# Editing a nanobody against acyl-CoA thioesterase

The target was acyl-CoA thioesterase.

Target sequence: MNTFTKNIVVTQNNLDQLNHVNNVQYVQWVQDIAEQHWYKETTEAIRSTYFWVMINHYIEYKKEAKLGETIIVTTYVKETKGVKSTRIVEFSNLEDTLLAKSTTQWCFIDAKSKRPIRIPKDIAQIFS

Starting nanobody, numbered sequentially rather than by an antibody scheme: EVQLVESGGGLVQAGGSLRLSCVASGINAYPTRLAWYRQPPGNERDWVATIVFDLTKYADSVKGRFTVSRDNAKNTLYLQMNSLEPEDTATYYCWDRARKIWGQGTLVTVSS

Computed backbone of the complex, before any changes:
Amino acid sequence: MNTFTKNIVVTQNNLDQLNHVNNVQYVQWVQDIAEQHWYKETTEAIRSTYFWVMINHYIEYKKEAKLGETIIVTTYVKETKGVKSTRIVEFSNLEDTLLAKSTTQWCFIDAKSKRPIRIPKDIAQIFS
Amino acid sequence: EVQLVESGGGLVQAGGSLRLSCVASGINAYPTRLAWYRQPPGNERDWVATIVFDLTKYADSVKGRFTVSRDNAKNTLYLQMNSLEPEDTATYYCWDRARKIWGQGTLVTVSS
């Protein structure tokens, strides 16, 4: 299973009125890490040929995070089926406690035709 | 396929030291995020320490006595345990949360 991990230190700009990381901020981080993982594993030729469109996003908020905390973000593709891919993003602290968990579904698009296309075997294997 | 194998457990007297190893195999790249857990006899697994890249964090019960380190060239995570106490008696596990893989565990017994 191909995983991608990064860490984020919580800053003032990430906080809501209760001084916890804003729920919308997690949604932005989900988008960011999915894109980063895609760019890390693919060539410019692949990225000019194909792109992804998010179909839906389910996110659970389990525990708050506060200013100065380090959040560990880990992502992987759980399942690839036809034209769709299911991605997991997990947010945790340094004590190995889950803070939030995101599940997204993505549709694979041919850039030329603008239509959904079956995910090629070589691309599916990168993230498997 | 990723596998984690712990070693270095054994019997040691209180006040002594042990170094545990967790070797990761079946991967082209060393896991960036690993943790140590321990399970005392008859109890649940407790978090001991985390390493993510070069960041470390320790449970309060082991802070100052235990140190994690790793050798990326050997795909190995270490847990240096000093000033051991009978309460440190447990099976110690290496955990890769990203891949959801546990090692088999290594038993540490600390006698008084």
């Amino acid at each position: 299973m191909n995983t991608f991990t990064k860490n984020i230190v919580v800053t003032q700009n990430n906080l809501d009125q209760l001084n916890h990381v804003n729920n919308v901020q997690y949604v932005q981080w989900v988008q960011d890490i999915a894109e980063q993982h895609w760019y890390k594993e693919t060539t410019e030729a692949i990225r000019s040929t194909y792109f992804w469109v998010m179909i839906n996003h389910y996110i659970e908020y389990k525990k708050e995070a506060k200013l100065g905390e380090t959040i560990i973000v880990t992502t992987y593709v759980k399942e690839t089926k036809g034209v769709k891919s299911t991605r997991i993003v997990e947010f945790s602290n340094l004590e190995d406690t889950l803070l939030a968990k995101s599940t997204t579904q993505w549709c694979f698009i041919d850039a030329k035709s603008k239509r959904p296309i079956r995910i090629p075997k070589d691309i599916a294997q990168i993230f498997s | 396929e990723v596998q984690l194998v712990e070693s270095g457990g054994g019997l040691v007297q209180a006040g002594g030291s042990l170094r545990l190893s967790c070797v990761a195999s079946g991967i082209n790249a060393y896991p960036t995020r690993l943790a140590w857990y321990r399970q005392p006899p008859g109890n649940e697994r407790d978090w001991v320490a985390t390493i993510v890249f070069d960041l470390t964090k320790y449970a309060d019960s082991v802070k100052g006595r235990f140190t994690v380190s790793r050798d990326n060239a050997k795909n190995t995570l270490y847990l240096q345990m000093n000033s051991l106490e009978p309460e440190d008696t447990a099976t110690y596990y290496c955990w890769d949360r990203a891949r959801k893989i546990w090692g088999q565990g290594t038993l540490v017994t600390v006698s008084s």

All structures here were computed, and each verdict on binding reflects a prediction rather than a measured affinity.

## T32N and R33L

The first mutant changed neighbouring CDR1 residues of the starting design, the initial template. T32 only grazed target T5, whereas R33 lay against target I72, hydrogen-bonded to S92 and formed a salt bridge with D96. The pair was predicted to diminish binding, and the template stayed.

N32 made no lasting contact, and L33 leaned on target T5. Binder R97 found hydrogen bonds to target S92 and the backbone of N93 and L94, but lost its bond to the D96 backbone. Binder Y37 and A98 also stopped packing against target D96 and T3, respectively. This rearrangement may have been the cost, though it could not be assigned to either edit.

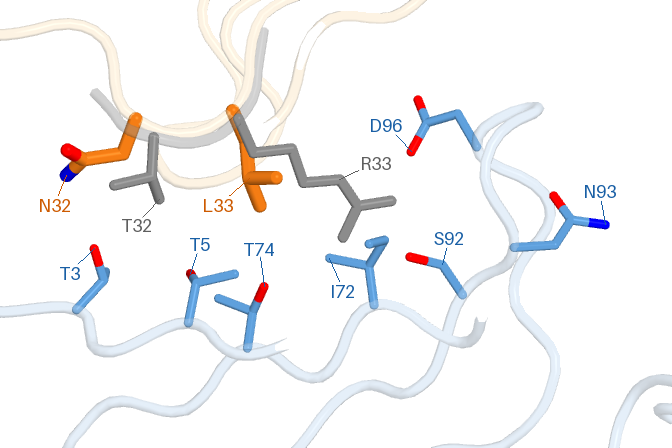
R33L and T32N near target T5, I72, S92 and D96, with old side chains gray, new ones orange and target residues blue. Here and below, any dashes link polar atoms that lie close in one sampled model; some don't hold up in repeat predictions, and the text doesn't count them.

## R97K and R99G

In CDR3, R97 rested against target D96, pairing with its charge and hydrogen-bonding to its backbone. R99 just brushed target M1 and T3. Predicted affinity decreased sharply with these edits.

The mutant could not be placed reliably on the target. Lysine offers fewer hydrogen-bond donors than arginine, and glycine loosens a loop, so either might have contributed.

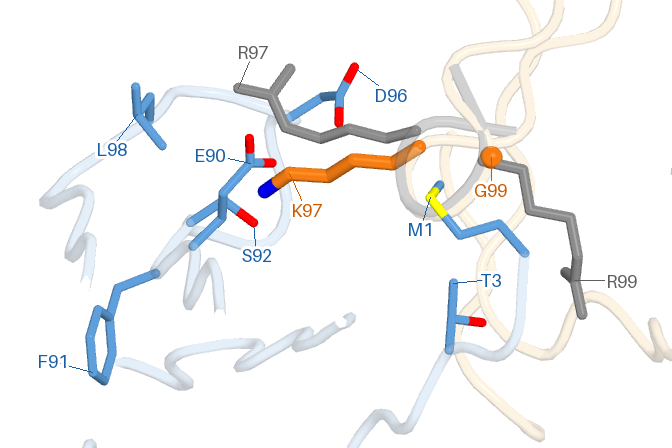
R97K and R99G overlaid on the template's pose, near target M1, T3 and D96.

## L55I and A98L

L55, in CDR2, made glancing contact with target N7, T70 and L94, while A98, in CDR3, sat against target T3 and T74. This mutant was a much poorer predicted binder.

Its binding position was uncertain. Leucine may have been too large for the space that alanine filled against the target's strands, but the shifted branch point at binder position 55 could also have mattered.

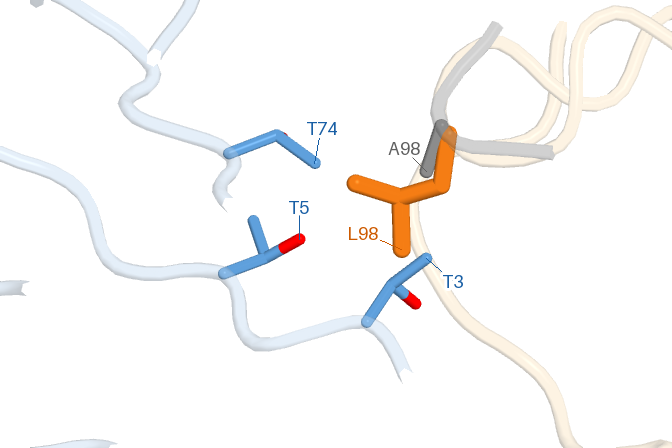
A98L overlaid on the template's pose, beside target T3, T5 and T74.

## R99Y

Here tyrosine alone replaced R99, the CDR3 arginine that skimmed target M1 and T3. The mutant scored far below the template in predicted binding.

No dependable complex emerged. Such light contacts did not explain so large a loss, although the arginine's charge or flexible reach may have counted for more than they suggested.

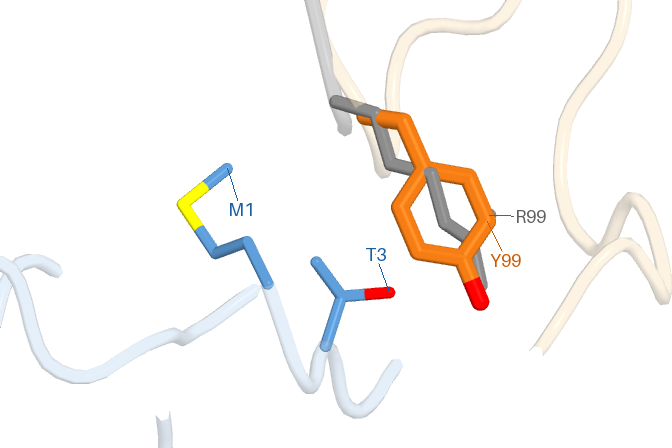
R99Y overlaid on the template's pose, beside target M1 and T3.

## N28D and Y58E

Neither N28 in CDR1 nor Y58 in CDR2 had a persistent contact with the target. Making both acidic was predicted to boost binding, and this mutant became the template.

D28 and E58 also stayed clear of the target, so the contacts offered no explanation. An indirect effect on loop shape or overall charge was possible, and the individual contributions remained unknown.

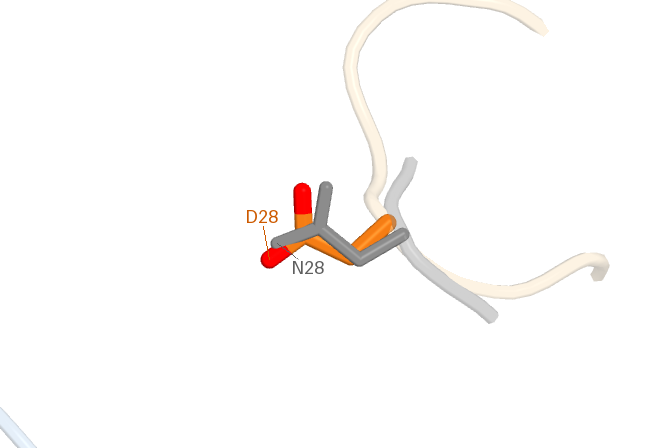
N28D in close-up, with no target residue near enough to draw.

## R97Y and K100R

These CDR3 edits replaced R97, which gripped both the side chain and backbone of target D96, and K100, which formed a salt bridge with target E90. The predicted effect was strongly negative.

The model gave no trustworthy arrangement for the pair of proteins. K100R preserved its charge, whereas R97Y put a neutral ring where a cation had met an aspartate. That made R97Y the likelier cause, though it was not tested alone.

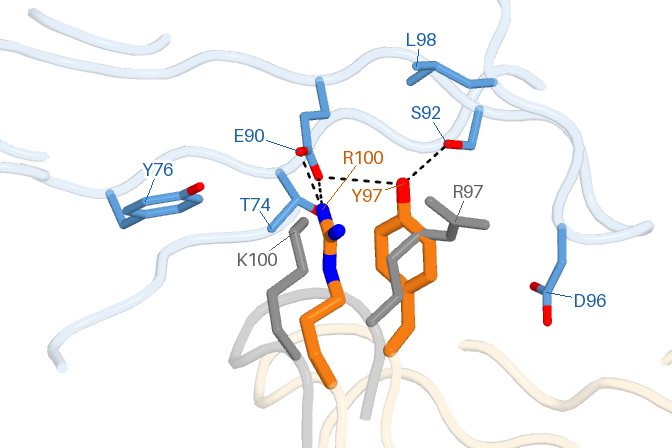
R97Y and K100R near target E90, S92 and D96.

## R97K

This mutant swapped only R97, the partner of target D96, for another positive residue. Predicted affinity fell steeply.

With lysine there, the nanobody had no well-defined position on the target, so charge alone appeared insufficient. Arginine's longer reach and flat guanidinium group probably let it engage the carboxylate and backbone of target D96 together. This edit could by itself have accounted for the earlier R97K and R99G result.

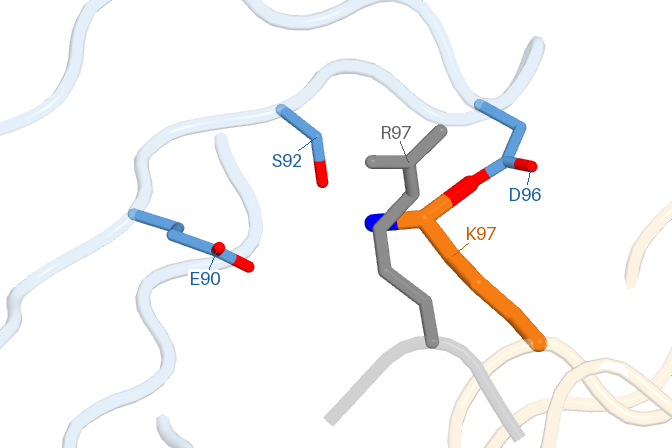
R97K beside target E90, S92 and D96.

## A35Q and R97Q

A35, at the end of CDR1, lay just within reach of target D96, the residue held by binder R97. With glutamine at both positions, the mutant was a far poorer predicted binder.

It could not be docked with confidence. Glutamine can donate hydrogen bonds but cannot replace a salt bridge, and the extra bulk at binder position 35 may have crowded the same aspartate.

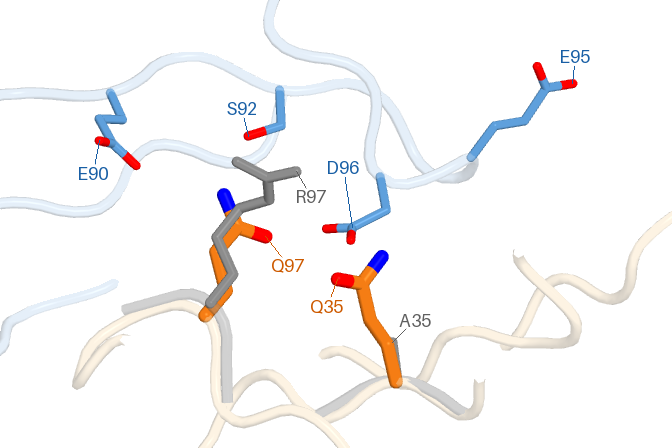
R97Q and A35Q overlaid on the template's pose, near target E90, S92, E95 and D96.

## F53L

F53, in CDR2, lay across the target strand carrying T5, K6 and N7. Replacing it with leucine left predicted binding essentially unchanged, and the template kept its phenylalanine.

L53 covered the same residues, and binder L55 settled against target L94. A sizeable nonpolar side chain seemed to be enough here, with no special need for an aromatic ring.

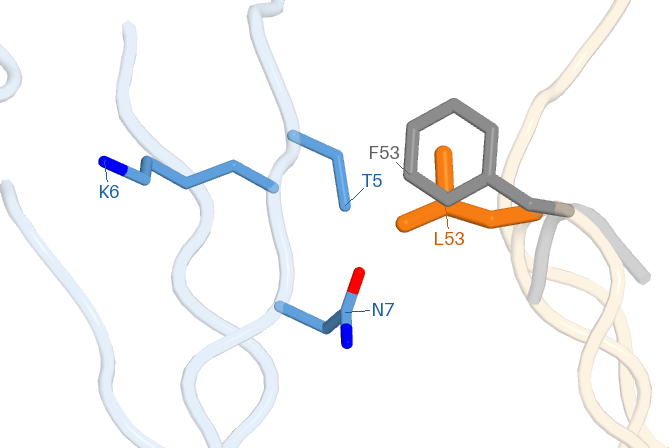
F53L against target T5, K6 and N7.

## K57H and R97Y

K57, in CDR2, ran along target L94 and E95 and formed a salt bridge with the latter, while R97 held the adjacent target D96. Together the edits were predicted to diminish binding severely.

No reliable binding geometry was found. Histidine is mostly uncharged at neutral pH, so the mutant probably gave up positive charge at both sites facing this acidic loop. Since every earlier replacement of R97 had fared similarly, little could be concluded about K57H itself.

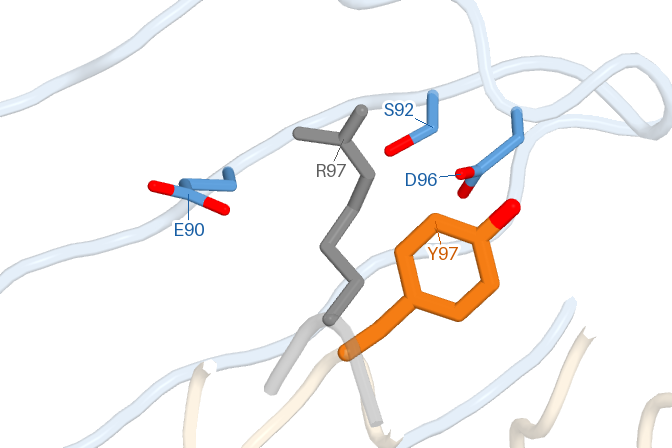
R97Y overlaid on the template's pose, near target E90, S92 and D96.

## A29V and P31D

A29 and P31 both sat in CDR1 without steadily touching the target. Predicted affinity increased, and both edits were carried into a new template that retained N28D and Y58E.

V29 remained out of contact, but D31 hydrogen-bonded through its backbone to target T5. Binder R99 also gained hydrogen bonds to target T3 and the backbone of M1. In exchange, binder R33 lost a hydrogen bond to target T74, F53 left target N7, and A98 eased away from target T3. Removing proline frees a backbone NH and relaxes the loop, which could explain the new bond to T5, though a contribution from A29V was not excluded.

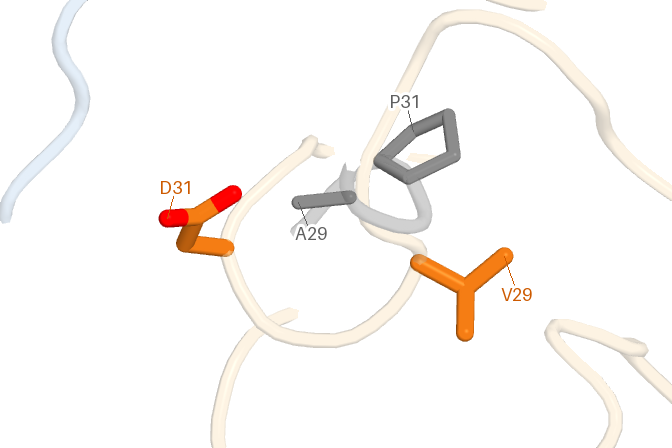
P31D and A29V, with the old binder overlaid on the new pose and no target residue near enough to draw.

## R99S

R99 now lay against target M1 and hydrogen-bonded to its backbone and to T3. Shortening it to serine had a large negative effect on predicted binding.

S99 only brushed target M1, and the return of binder A98 to target T3 did not compensate. Serine was presumably too short to make those bonds. Taken with R99Y, this suggested a need for a long, flexible, positively charged donor near the target's N terminus.

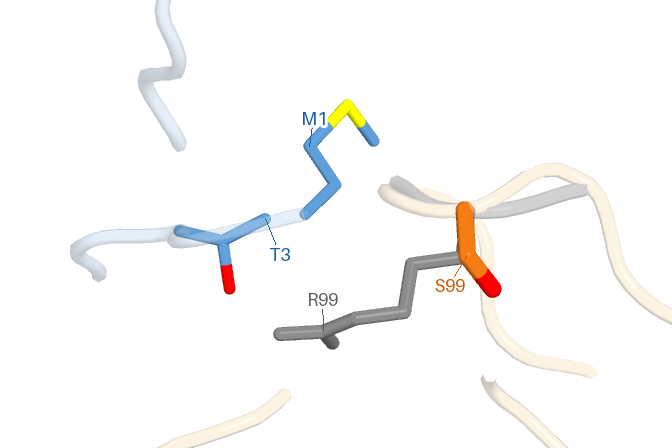
R99S beside target M1 and T3.

## F53A and R97K

In this template F53 covered target T5 and K6, and R97 formed salt bridges with target E90 and D96 while still bonding to the D96 backbone. The mutant's predicted binding was far below the template's.

Its placement on the target was unresolved. Alanine would have removed most of the nonpolar cover at binder position 53, but R97K alone had been similarly costly before, so the effect of F53A could not be read.

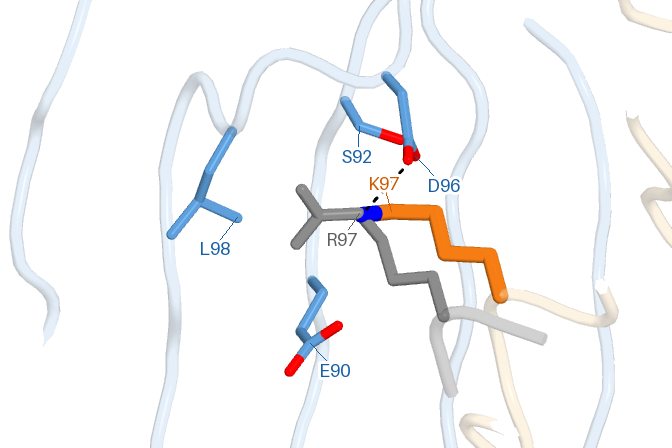
R97K near target E90, S92, D96 and L98.

## L55H and K57H

Within CDR2, L55 rested on target N7, and K57 lay along target L94 and E95, pairing with the glutamate's charge. Histidines at both positions lowered predicted affinity greatly.

The model settled on no convincing complex, even with R97 intact. Loss of the E95 salt bridge was one plausible reason, and a polar ring in place of leucine was another.

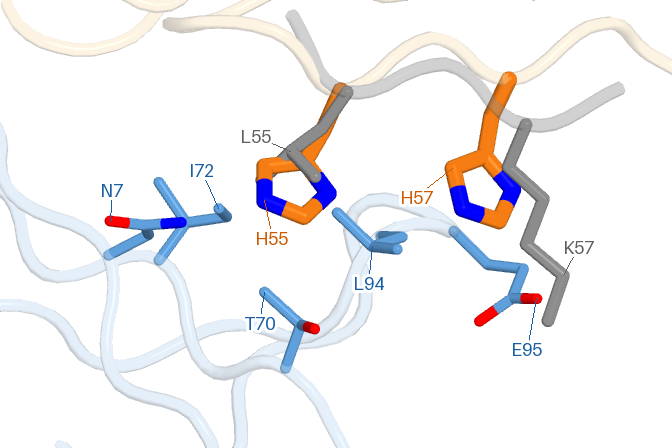
L55H and K57H near target N7, T70, L94 and E95.

## T50Y and R99Y

T50, in CDR2, nestled against target L94 and hydrogen-bonded to its backbone, while R99 held target M1 and T3. The double tyrosine mutant was a much poorer predicted binder.

There was no credible pose to inspect. Tyrosine probably could not reproduce threonine's short-range bond, but R99Y had already been very damaging alone and might have explained the whole loss.

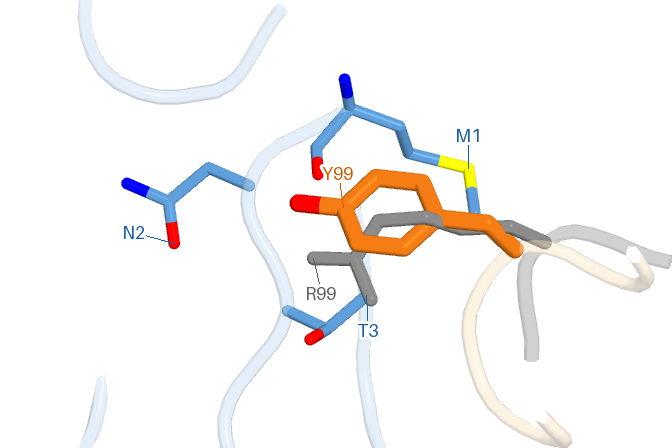
R99Y overlaid on the template's pose, beside target M1, N2 and T3.

## V52F

V52 made a compact hydrophobic contact from CDR2 to target I72. Enlarging it to phenylalanine was predicted to diminish binding.

F52 kept I72 and spread onto target T5, K6 and N7, and binder A98 again met target T3. However, binder F53 lost target T5, and R99 lost its bond to the backbone of target M1. The ring seemed to compete with its neighbour for the same surface, so its broader footprint came at the expense of existing contacts.

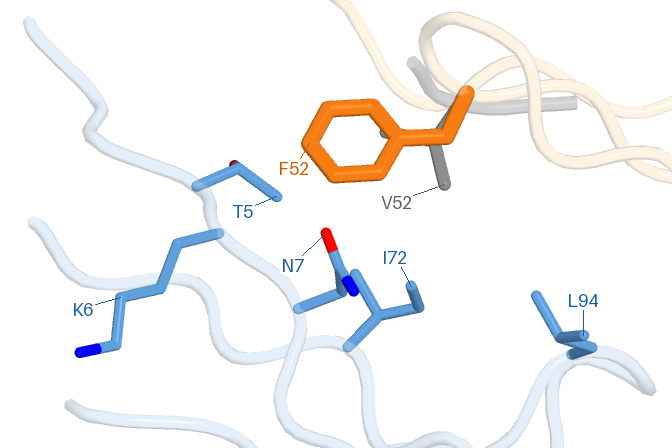
V52F among target T5, K6, N7, I72 and L94.

## T50I and A98Y

T50 supplied a hydrogen bond to the backbone of target L94, and A98 lay loosely near target M1, T3, T74 and Y76. For this mutant, predicted affinity decreased substantially.

The docking was too uncertain to yield contacts. Isoleucine lacks threonine's hydroxyl, and tyrosine may have overfilled the space at binder position 98, as leucine might have earlier. Neither position was ever edited alone, so both readings remained tentative.

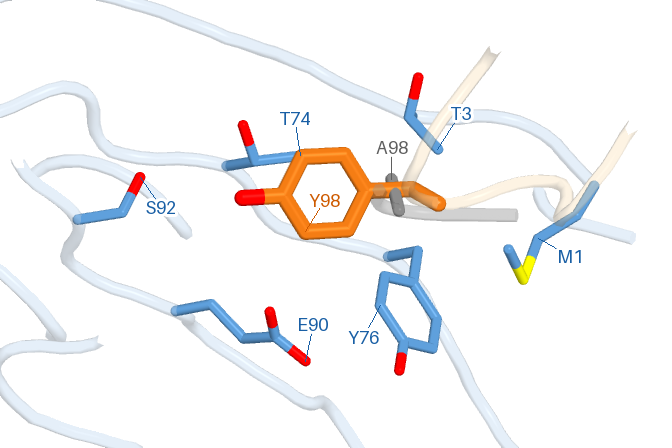
A98Y near target M1, T3, T74 and Y76.

## D31E and F53D

D31 bonded through its backbone to target T5, and F53 lay over target T5 and K6. The combined edits were predicted to weaken binding markedly.

E31 kept only a faint contact with target T5, and D53 traded its packing for a hydrogen bond to target N7. Binder L55 and A98 picked up contacts with target T70 and T3, respectively. Because leucine had been tolerated at position 53, losing nonpolar cover was a reasonable explanation, but the missing backbone bond at position 31 could have shared the blame.

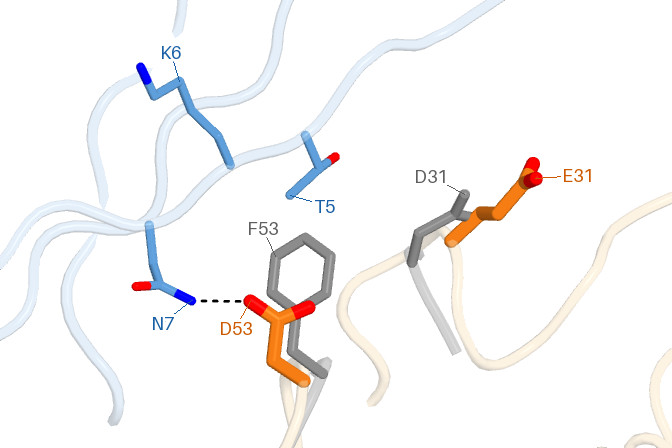
F53D and D31E beside target T5, K6 and N7.

## R33L

R33 still leaned on target I72, hydrogen-bonded to S92 and formed a salt bridge with D96. With leucine as its only edit, the mutant was a better predicted binder and became the template.

L33 retained the contact with target I72 and gave up the polar interactions. Leucine suited that hydrophobic partner, and target D96 was still served by binder Y37, W95 and R97, so the arginine was probably dispensable. The same edit had accompanied a predicted loss when paired with T32N. That pointed to T32N, although the template had also changed in the meantime.

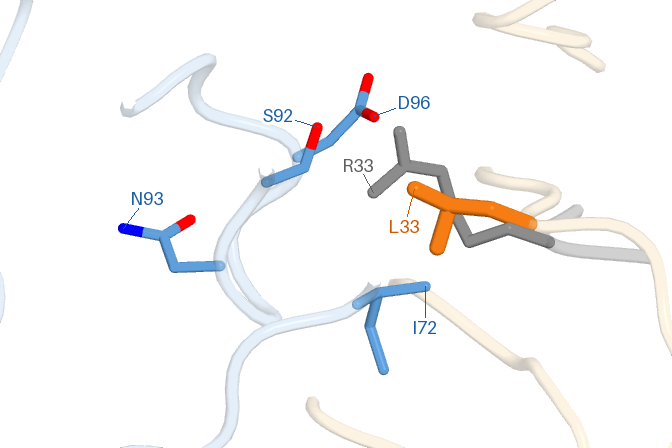
R33L near target I72, S92, N93 and D96.

## The resulting design

The best design combined N28D, A29V, P31D, R33L and Y58E. Its predicted binding was far better than the starting nanobody's, and its interface was modelled with confidence.

Final sequence: EVQLVESGGGLVQAGGSLRLSCVASGIDVYDTLLAWYRQPPGNERDWVATIVFDLTKEADSVKGRFTVSRDNAKNTLYLQMNSLEPEDTATYYCWDRARKIWGQGTLVTVSS

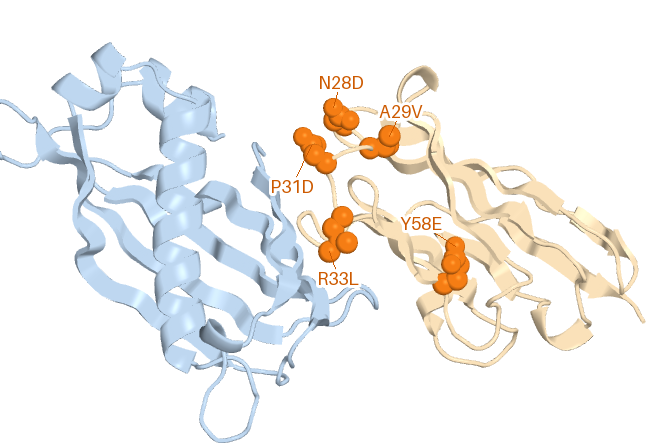
The whole final complex, with the target pale blue, the binder pale orange and side chains that differ from the start as orange spheres.

## What this target wants from a binder

The predictions favored a close hold on the target's L94–E95–D96 loop. Arginine at binder position 97 was central, and even lysine could not replace it. Around target D96, binder Y37 and W95 supplied hydrogen bonds and the small A35 fitted alongside. Binder T50 bonded to the backbone of target L94, while W47 and the positive K57 met target E95. These supporting residues were never edited alone, so their importance was less certain.

On the target's strands, the predictions favored moderately sized nonpolar side chains: binder L33 and V52 against target I72, and phenylalanine or leucine at binder position 53 over target T5 and K6. The preferred design also had aspartate rather than proline at position 31, with a backbone bond to target T5, and arginine at position 99 reaching target M1 and T3. Its K100 sat near the like-charged target K101, a possible liability that went untested.

The predictions argued against replacing binder R97 or R99 and against enlarging V52. More tentatively, since these came from paired edits, they disfavored bulk at binder position 98, an acid at 53, loss of the threonine at 50, and histidines at 55 and 57.